Shaping a nanobody to an acidic patch on a carrier domain

An acidic surface made of loops and helices poses an awkward problem: its carboxylates and exposed peptide groups are well solvated, and a binder has to compensate for the water it displaces. Here that surface belongs to a carrier domain-containing protein from Actinomycetes.

The target sequence is MAFRPDIASEELQLSQQDVSTSLSEEQIVADIAGALGMAPAEVTHDLDLLDAGLDSIRLMSLVEKWRSAGSAHVDFPVLASDPVVGTWIEVLLSDLVSAEAETSADDAGQGVVS

The starting nanobody is EVQLVESGGGLVQPGGSLRLSCAASGFTFSYYYMYWVRQAPGKGLEWVSEITGTRGTTKYPDSVKGRFTISRDNAKNTLYLQMNSLRPEDTAVYYCAKGGRSLGSDKYDYRGQGTLVTVSS

Modelled complex:
């Protein structure tokens, strides 16, 4: 099977910034796993990201990716202060919910956000 | 496969000491936070201690702070709990624990069989 157009699309999708449409726990785990060269099953909430080898360059790259995917207010110092997967998932998803609420309230005109 | 095997429990008088051990295998031990949790008869799980992977930063609830010390030997894949000044309310089955993908009160997805500590005169 030398011809694999779906693989090419999949590689493009993995390297693309399509994550700007949404961010989920599954995507956060996959991003961390890719950055560390680990299987996603090994990326549990108690993984110490510094001990697993995440450096500041990769962390900055992840922050930029996650900001583009909707966690617009997350930044490097917040994540670096508690470098464990469970905390990162909570911070990222909490920030995403806040950003969506701001946007939805403006769009809906009457989506009473309260 | 994650395996955790606790040992070192027993009967001890109030004011006494015990050291618990936990042999870990099936994962890269030093990459993960490790925990001790306990379950008294008829009660839910209570978090007892936490230690980071290599940095060795520890946390304790007020109920055991100053009496219990968590430690780890990453070269031997072993977690320890030194328990001093034991009280009858410390009577419980003690579990070595590792997290999984669950959050909240169910975050201790992996536990060993437990080791019983009984503090009684």
């Amino acid at each position: 099977m030398a011809f694999r157009p779906d693989i090419a699309s999949e590689e493009l999708q993995l390297s693309q910034q399509d994550v700007s449409t949404s961010l989920s726990e599954e995507q956060i785990v996959a991003d961390i796993a890719g950055a560390l060269g680990m299987a996603p099953a090994e990326v549990t909430h108690d993984l110490d990201l510094l001990d697993a080898g995440l450096d500041s360059i990769r962390l900055m790259s992840l922050v930029e990716k996650w900001r583009s995917a909707g966690s617009a207010h997350v930044d490097f110092p917040v994540l670096a202060s508690d470098p464990v997967v469970g905390t990162w998932i909570e911070v990222l998803l909490s920030d995403l919910v806040s950003a969506e609420a701001e946007t939805s309230a403006d769009d809906a005109g009457q989506g009473v956000v309260s | 496969e994650v395996q955790l095997v606790e040992s070192g429990g027993g009967l001890v008088q109030p004011g006494g000491s015990l050291r618990l051990s936990c042999a870990a295998s099936g994962f890269t031990f030093s990459y993960y936070y490790m925990y001790w949790v306990r379950q008294a008869p008829g009660k839910g799980l209570e978090w007892v201690s936490e230690i980071t992977g290599t940095r060795g930063t520890t946390k304790y609830p007020d109920s055991v702070k100053g009496r219990f010390t968590i430690s780890r030997d990453n070269a031997k894949n072993t977690l320890y709990l030194q328990m001093n000044s034991l009280r009858p309310e410390d009577t419980a089955v003690y579990y070595c624990a590792k997290g999984g993908r669950s959050l909240g009160s169910d975050k201790y997805d992996y536990r060993g069989q437990g080791t019983l500590v009984t503090v009684s005169s």

All structures and binding effects are computed, not measured, and may be mistaken. Numbering runs sequentially along each chain rather than by an antibody scheme.

At the start, the nanobody's CDR1 lies along target Asp46, Leu47 and Asp48, CDR2 meets target Asp48 and Asp51, and CDR3 covers target Thr44, His45 and Asp46. Each variant is made from the running best, initially this design.

Following R55T+G99R, the nanobody is predicted to bind far more weakly. Arg55 in CDR2 had formed a salt bridge with target Asp48, while the backbone of Gly99 in CDR3 hydrogen-bonded to target Asp46. The variant has no reliable pose, and neither mutation can be blamed alone.

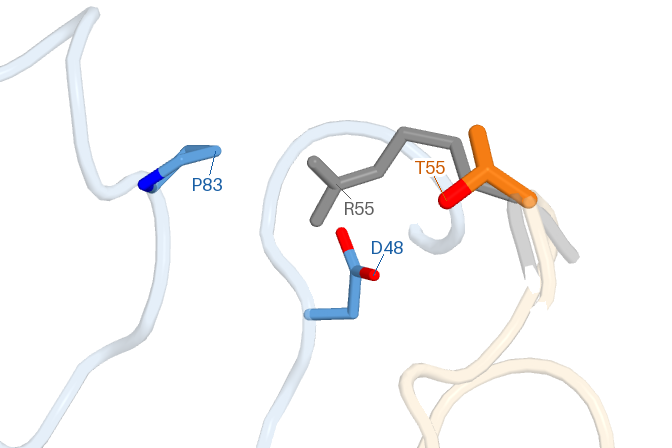
R55T laid onto the earlier pose near target Asp48 and Pro83, with the old side chain gray, the new one orange and target residues blue. These views use one predicted model apiece and draw its polar contacts as dashes; the text counts only contacts that most of the models share.

Following Y33N+R101K, the target is expected to be bound much worse than by the running best. Asn33 in CDR1 keeps the backbone hydrogen bond to target Asp46 but loses the tyrosine's packing against target Asp48 and Val84. In CDR3, Arg101 had rested on target Val29, whereas lysine only grazes target Thr44.

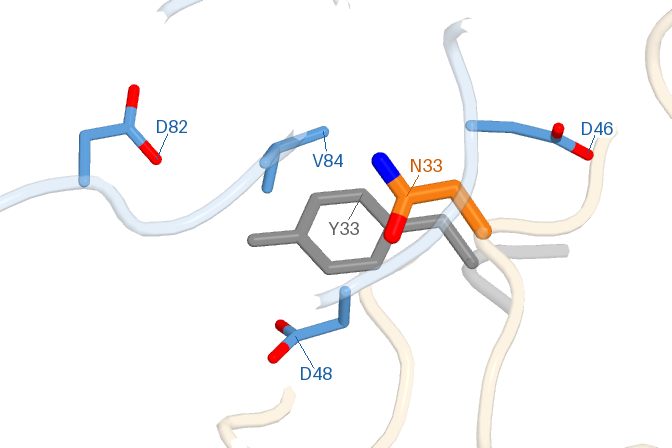
Y33N beside target Asp46, Asp48, Asp82 and Val84.

What Y32L+Y33N produces is far weaker predicted binding. Tyr32 had hydrogen-bonded to the backbone of target Glu42 and lain against target Asp46 and Leu47. Removing its ring along with Tyr33's probably strips away much of CDR1's contact surface, though no trustworthy complex emerges to show it.

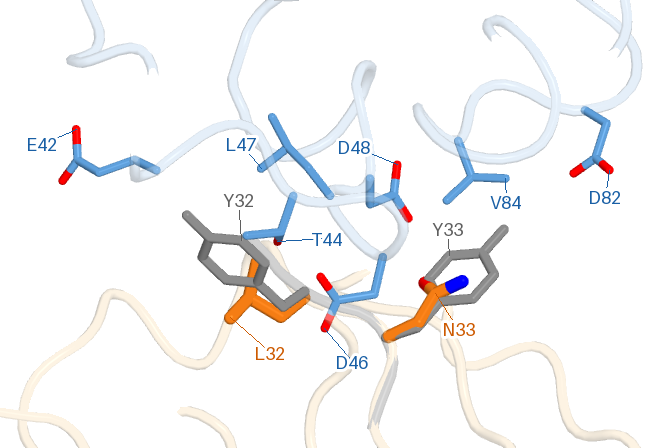
Y32L+Y33N overlaid on the earlier pose, with target Glu42, Asp46, Leu47 and Val84.

G53S sharply weakens predicted affinity. Gly53 in CDR2 only brushes target Asp48 and Asp51, yet the serine variant cannot be placed with confidence. I suspect there is little room for a side chain, or that the loop needs glycine's backbone freedom.

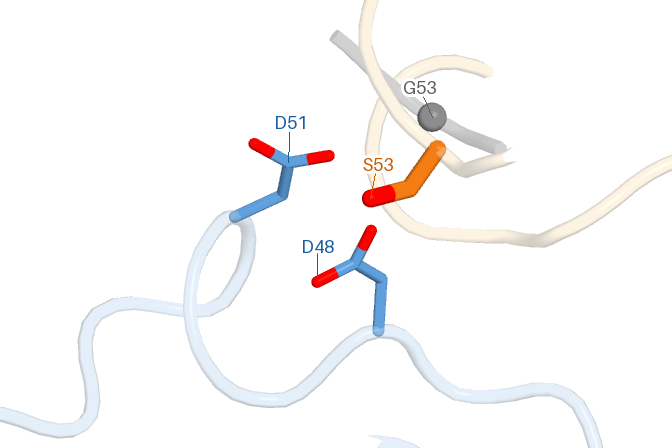
G53S laid onto the earlier pose beside target Asp48 and Asp51.

In a word, the prediction for Y31F+G99R is better. Phe31 in CDR1 keeps the backbone bond to target Asp48 and the packing against target Asp51 and Ala52, but leaves target Leu47. Arg99 retains the backbone bond to target Asp46, adds packing there, and both packs against and hydrogen-bonds to target His45. Elsewhere, the Gly53 backbone gains a bond to target Asp48, and Arg101 meets target Thr44. This comparison cannot divide the credit, and both mutations pass into the running best.

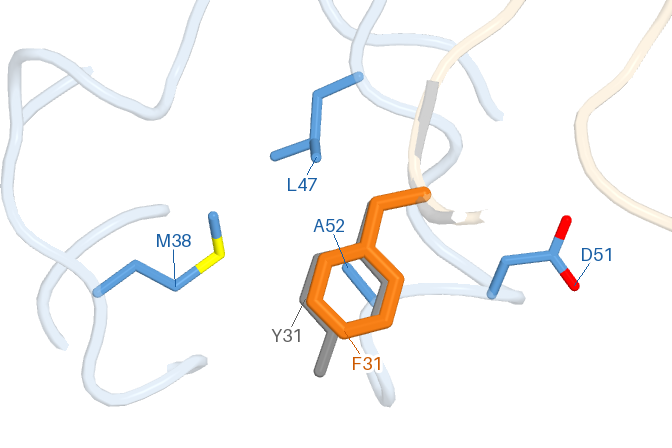
Y31F among target Met38, Leu47, Asp51 and Ala52.

F31R is an affinity-enhancing change in the model and is carried forward too. Arg31 holds the backbone bond to target Asp48 but gives up the ring's packing against target Asp51 and Ala52, and Arg101 no longer leans on target Thr44. These contacts do not explain the gain.

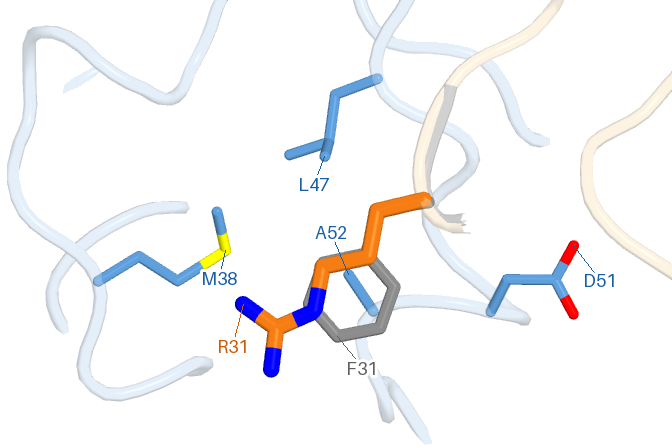
F31R with target Met38, Leu47, Asp51 and Ala52.

Following R31H+R55L, the nanobody is predicted to bind much more weakly, without a dependable pose. Arg31 had bonded through its backbone to target Asp48, while Arg55 in the running best pairs with target Asp48 and Asp51 and touches target Leu50. Leucine cannot make those salt bridges, a plausible cause, although the histidine may contribute.

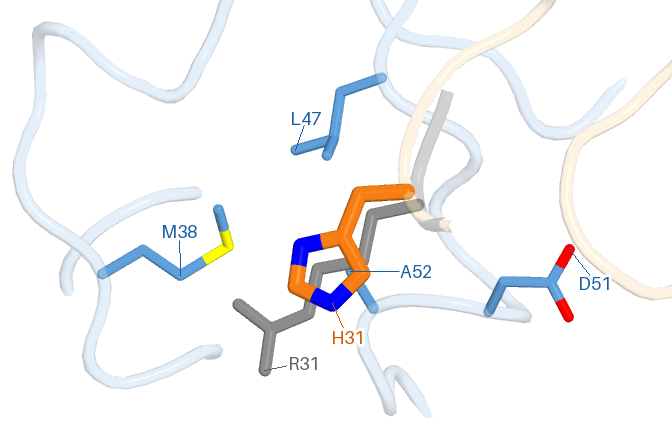
R31H overlaid on the earlier pose near target Leu47, Asp51 and Ala52.

With R31H+Y33K, the target is expected to be bound far worse than by the running best. Both positions keep their backbone bonds, and His31 adds packing against target Asp51 and Ala52. Lys33 touches target Asp46 and Val84, but lacks the tyrosine's contact with target Asp48 and the hydrogen bond it makes to target Asp82 in the running best. Gly53 also loses its bond to target Asp48. Positive charge seems a poor substitute for that ring, even among carboxylates.

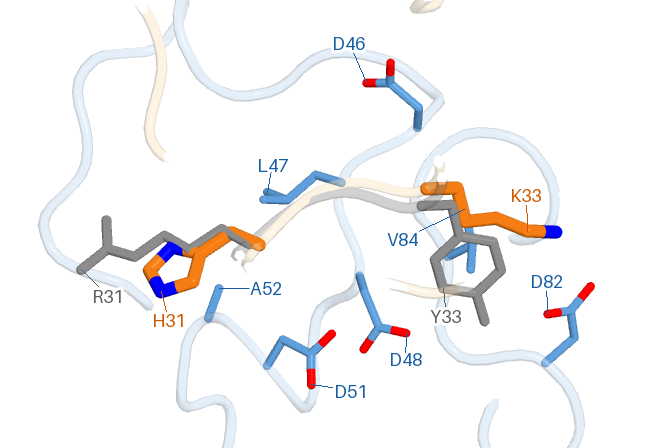
R31H+Y33K with target Asp46, Asp48, Asp51, Asp82 and Val84.

G53R produces much weaker computed binding. The glycine backbone had bonded to target Asp48, and the arginine variant finds no convincing placement. Since serine also fared badly, the trouble is probably having a side chain here at all.

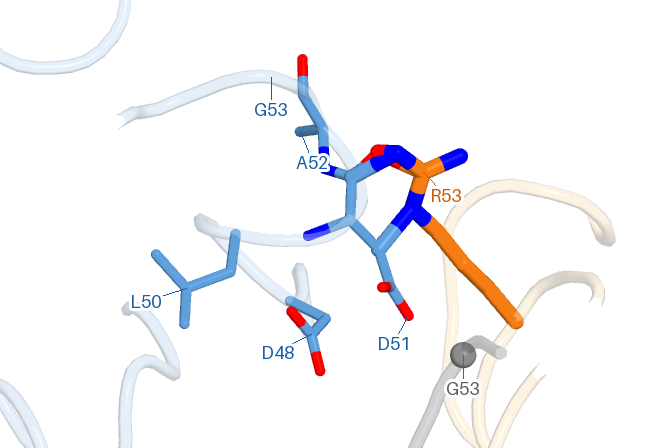
G53R near target Asp48, Leu50 and Asp51.

Y32S+Y35K greatly weakens predicted affinity. Serine is too short to reproduce Tyr32's reach to target Glu42 or its cover over target Leu47, and lysine replaces a CDR1 ring that sat against target Asp46. The resulting pose is too uncertain to read new contacts from.

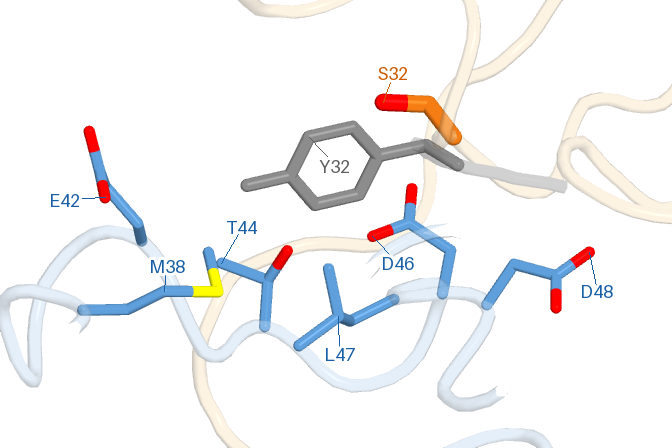
Y32S laid onto the earlier pose with target Glu42, Asp46 and Leu47.

I would sum up the prediction for Y35I+T52L as far worse. Tyr35 had packed against target Asp46, while Thr52 in CDR2 scarcely reached target Asp48. Lost aromatic packing or crowding by leucine could be responsible, but there is no reliable complex to inspect.

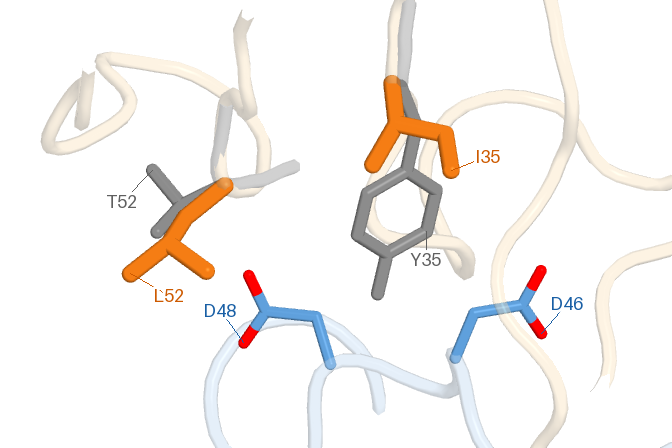
Y35I+T52L overlaid on the earlier pose beside target Asp46 and Asp48.

R55I+R101Y is modelled as a strongly affinity-reducing change, with no settled pose. Isoleucine forfeits the salt bridges to target Asp48 and Asp51. In the running best, Arg101 touches target Val29 and hydrogen-bonds to the backbone of target Pro40 and Val43, an arrangement that likely suits a guanidinium better than a phenol.

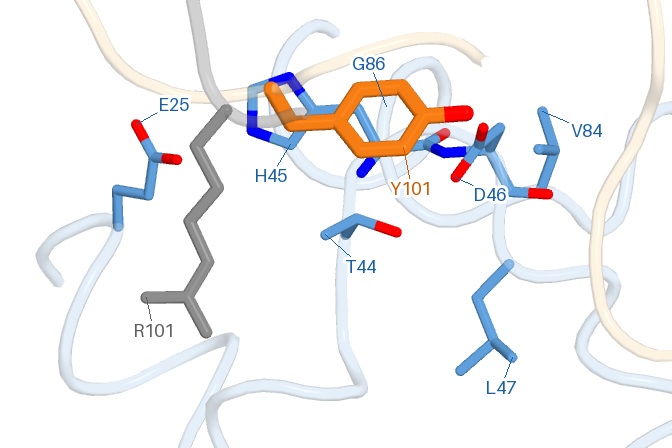
R101Y laid onto the earlier pose near target Glu25, Thr44 and His45.

Following R99A, the nanobody is predicted to bind more weakly. Like arginine, alanine packs against target His45 and Asp46 and keeps the backbone bond to the latter. The contacts therefore leave the loss unexplained, though arginine's greater surface or its charge may matter.

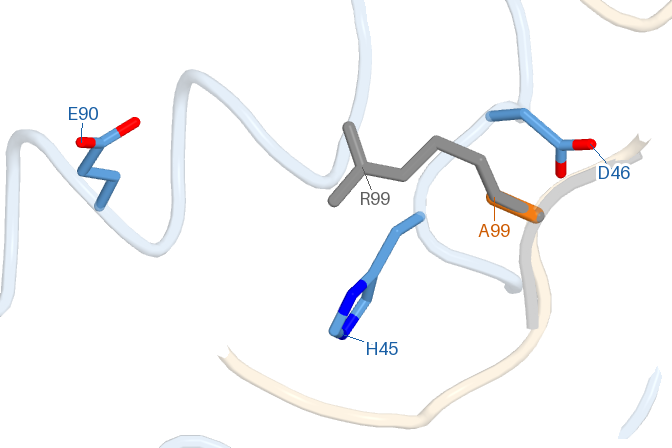
R99A beside target His45, Asp46 and Glu90.

After G53R+G100Y, the target is expected to be bound much worse than by the running best. Both glycines had made backbone hydrogen bonds, Gly53 to target Asp48 and Gly100 in CDR3 to target His45. Bulky side chains plausibly obstruct such close approaches, and the variant cannot be positioned reliably.

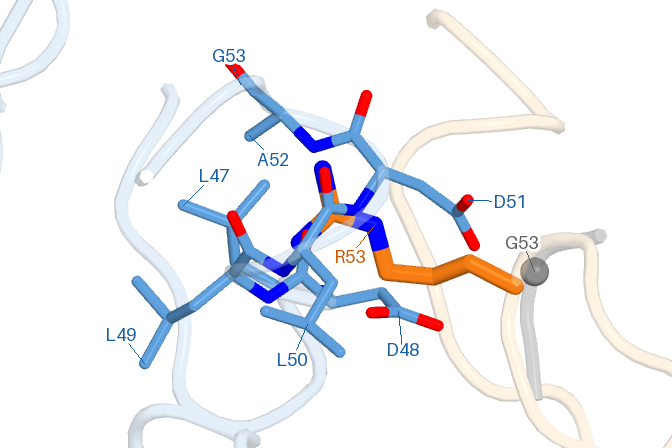
G53R among target Leu47, Asp48, Leu50 and Asp51.

What R99G produces is weaker predicted binding. The backbone bond to target Asp46 survives, but packing against target His45 and Asp46 disappears, and Arg101 leaves target Val29. This reversion isolates Arg99 and supports its contribution to the earlier paired gain.

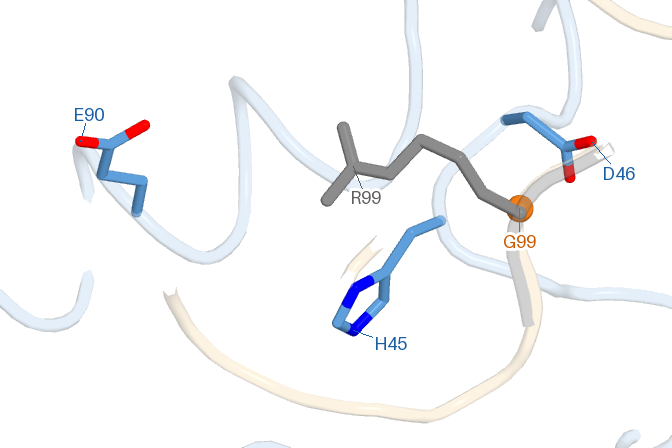
R99G with target His45, Asp46 and Glu90.

R99S severely weakens computed affinity. Serine preserves the local contacts with target His45 and Asp46, but Arg101 loses target Val29 and Leu103 loses target His45. A wider disturbance of CDR3 may be why it fares worse than alanine or glycine.

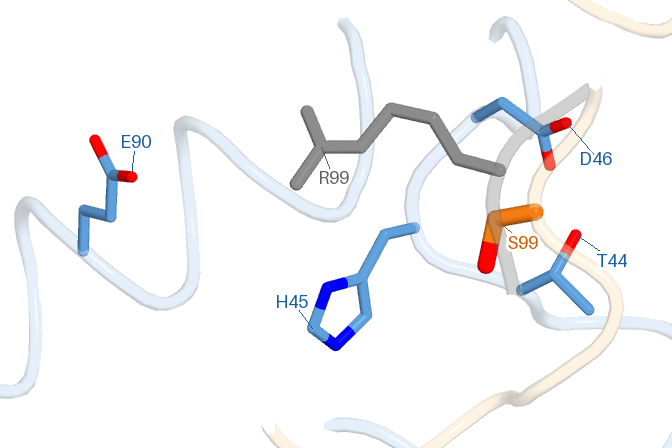
R99S near target Thr44, His45, Asp46 and Glu90.

Put briefly, Y33N+R99G is predicted to be far worse. It removes the ring that met target Asp48, Asp82 and Val84 together with the side chain lying on target His45 and Asp46, leaving no credible pose. R99G alone costs less, which implicates the loss of Tyr33.

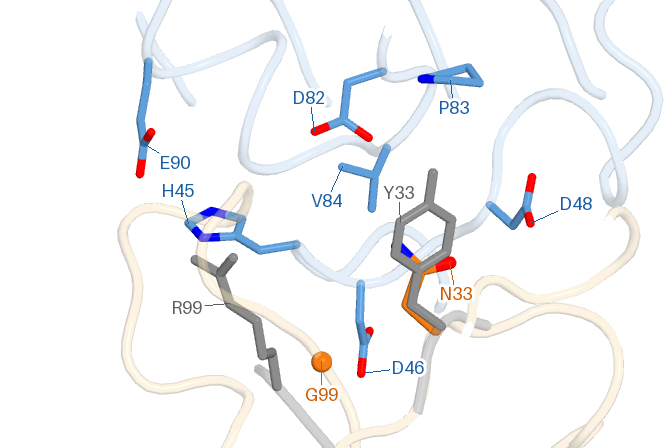
Y33N+R99G overlaid on the earlier pose with target His45, Asp46, Asp82 and Val84.

Y33N+R101K, now made on the improved background, is again a strongly affinity-reducing change in the model. Asn33 retains only its backbone bond to target Asp46. Lys101 bonds to the backbone of target Pro40 but misses target Val43 and Val29, and Gly53 loses its bond to target Asp48. Conserving the charge at 101 does not rescue this pair.

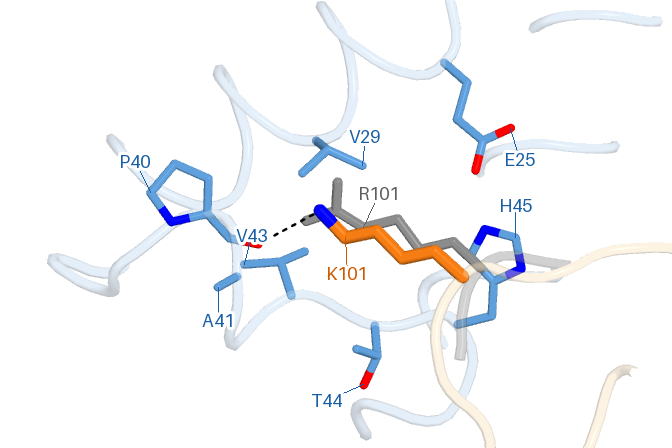
R101K beside target Val29, Pro40, Val43 and Thr44.

Following R31I, the nanobody is predicted to bind about as strongly as before, so Arg31 stays. Isoleucine keeps the backbone bond to target Asp48 and adds packing against target Leu47 and Asp51. Positive charge is apparently dispensable here.

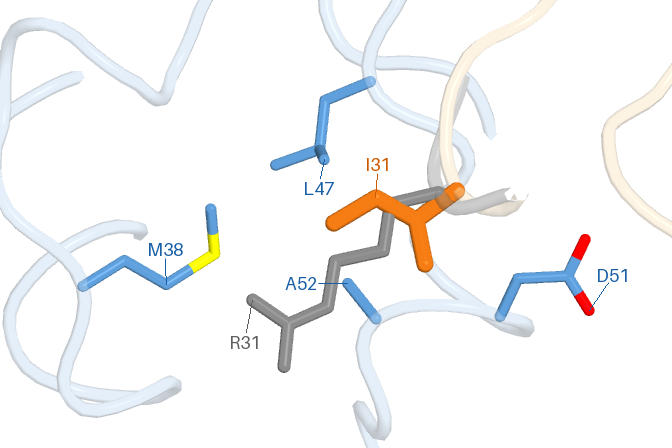
R31I with target Met38, Leu47, Asp51 and Ala52.

The best design overall carries Y31R+G99R. It is predicted to bind far better than the start, with a confidently modelled interface.

Its sequence is EVQLVESGGGLVQPGGSLRLSCAASGFTFSRYYMYWVRQAPGKGLEWVSEITGTRGTTKYPDSVKGRFTISRDNAKNTLYLQMNSLRPEDTAVYYCAKRGRSLGSDKYDYRGQGTLVTVSS

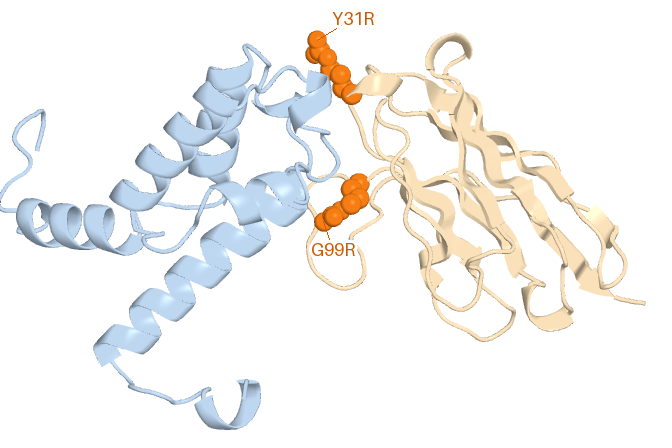
The final complex, with the target pale blue, the binder pale orange and the side chains of Y31R+G99R as orange spheres.

The predictions favor a binder that hydrogen-bonds through its backbone to the target's His45 to Asp48 stretch, using positions 31, 33, 53, 99 and 100. Around these bonds they favor tyrosines at 32, 33 and 35, glycine at 53 and arginine at 99. Position 31 is more permissive, with isoleucine matching arginine. The favored design also meets the target's acids directly: Arg55 pairs with target Asp48 and Asp51, Thr54 bonds to target Asp51, Lys98 pairs with target Asp46, and Lys59 with target Asp82, although the binder's like-charged Glu50 lies close to that residue. Arg101 supplies hydrogen bonds to exposed target backbone.

The clearest things to avoid are a side chain at 53 and a small residue at 99. Replacing those tyrosines, Arg55, Gly100 or Arg101 is also disfavored, though that evidence comes from paired mutations. Even on this acidic site, the predictions reward added positive charge only where it appears to fit without disturbing the close approach of the backbones.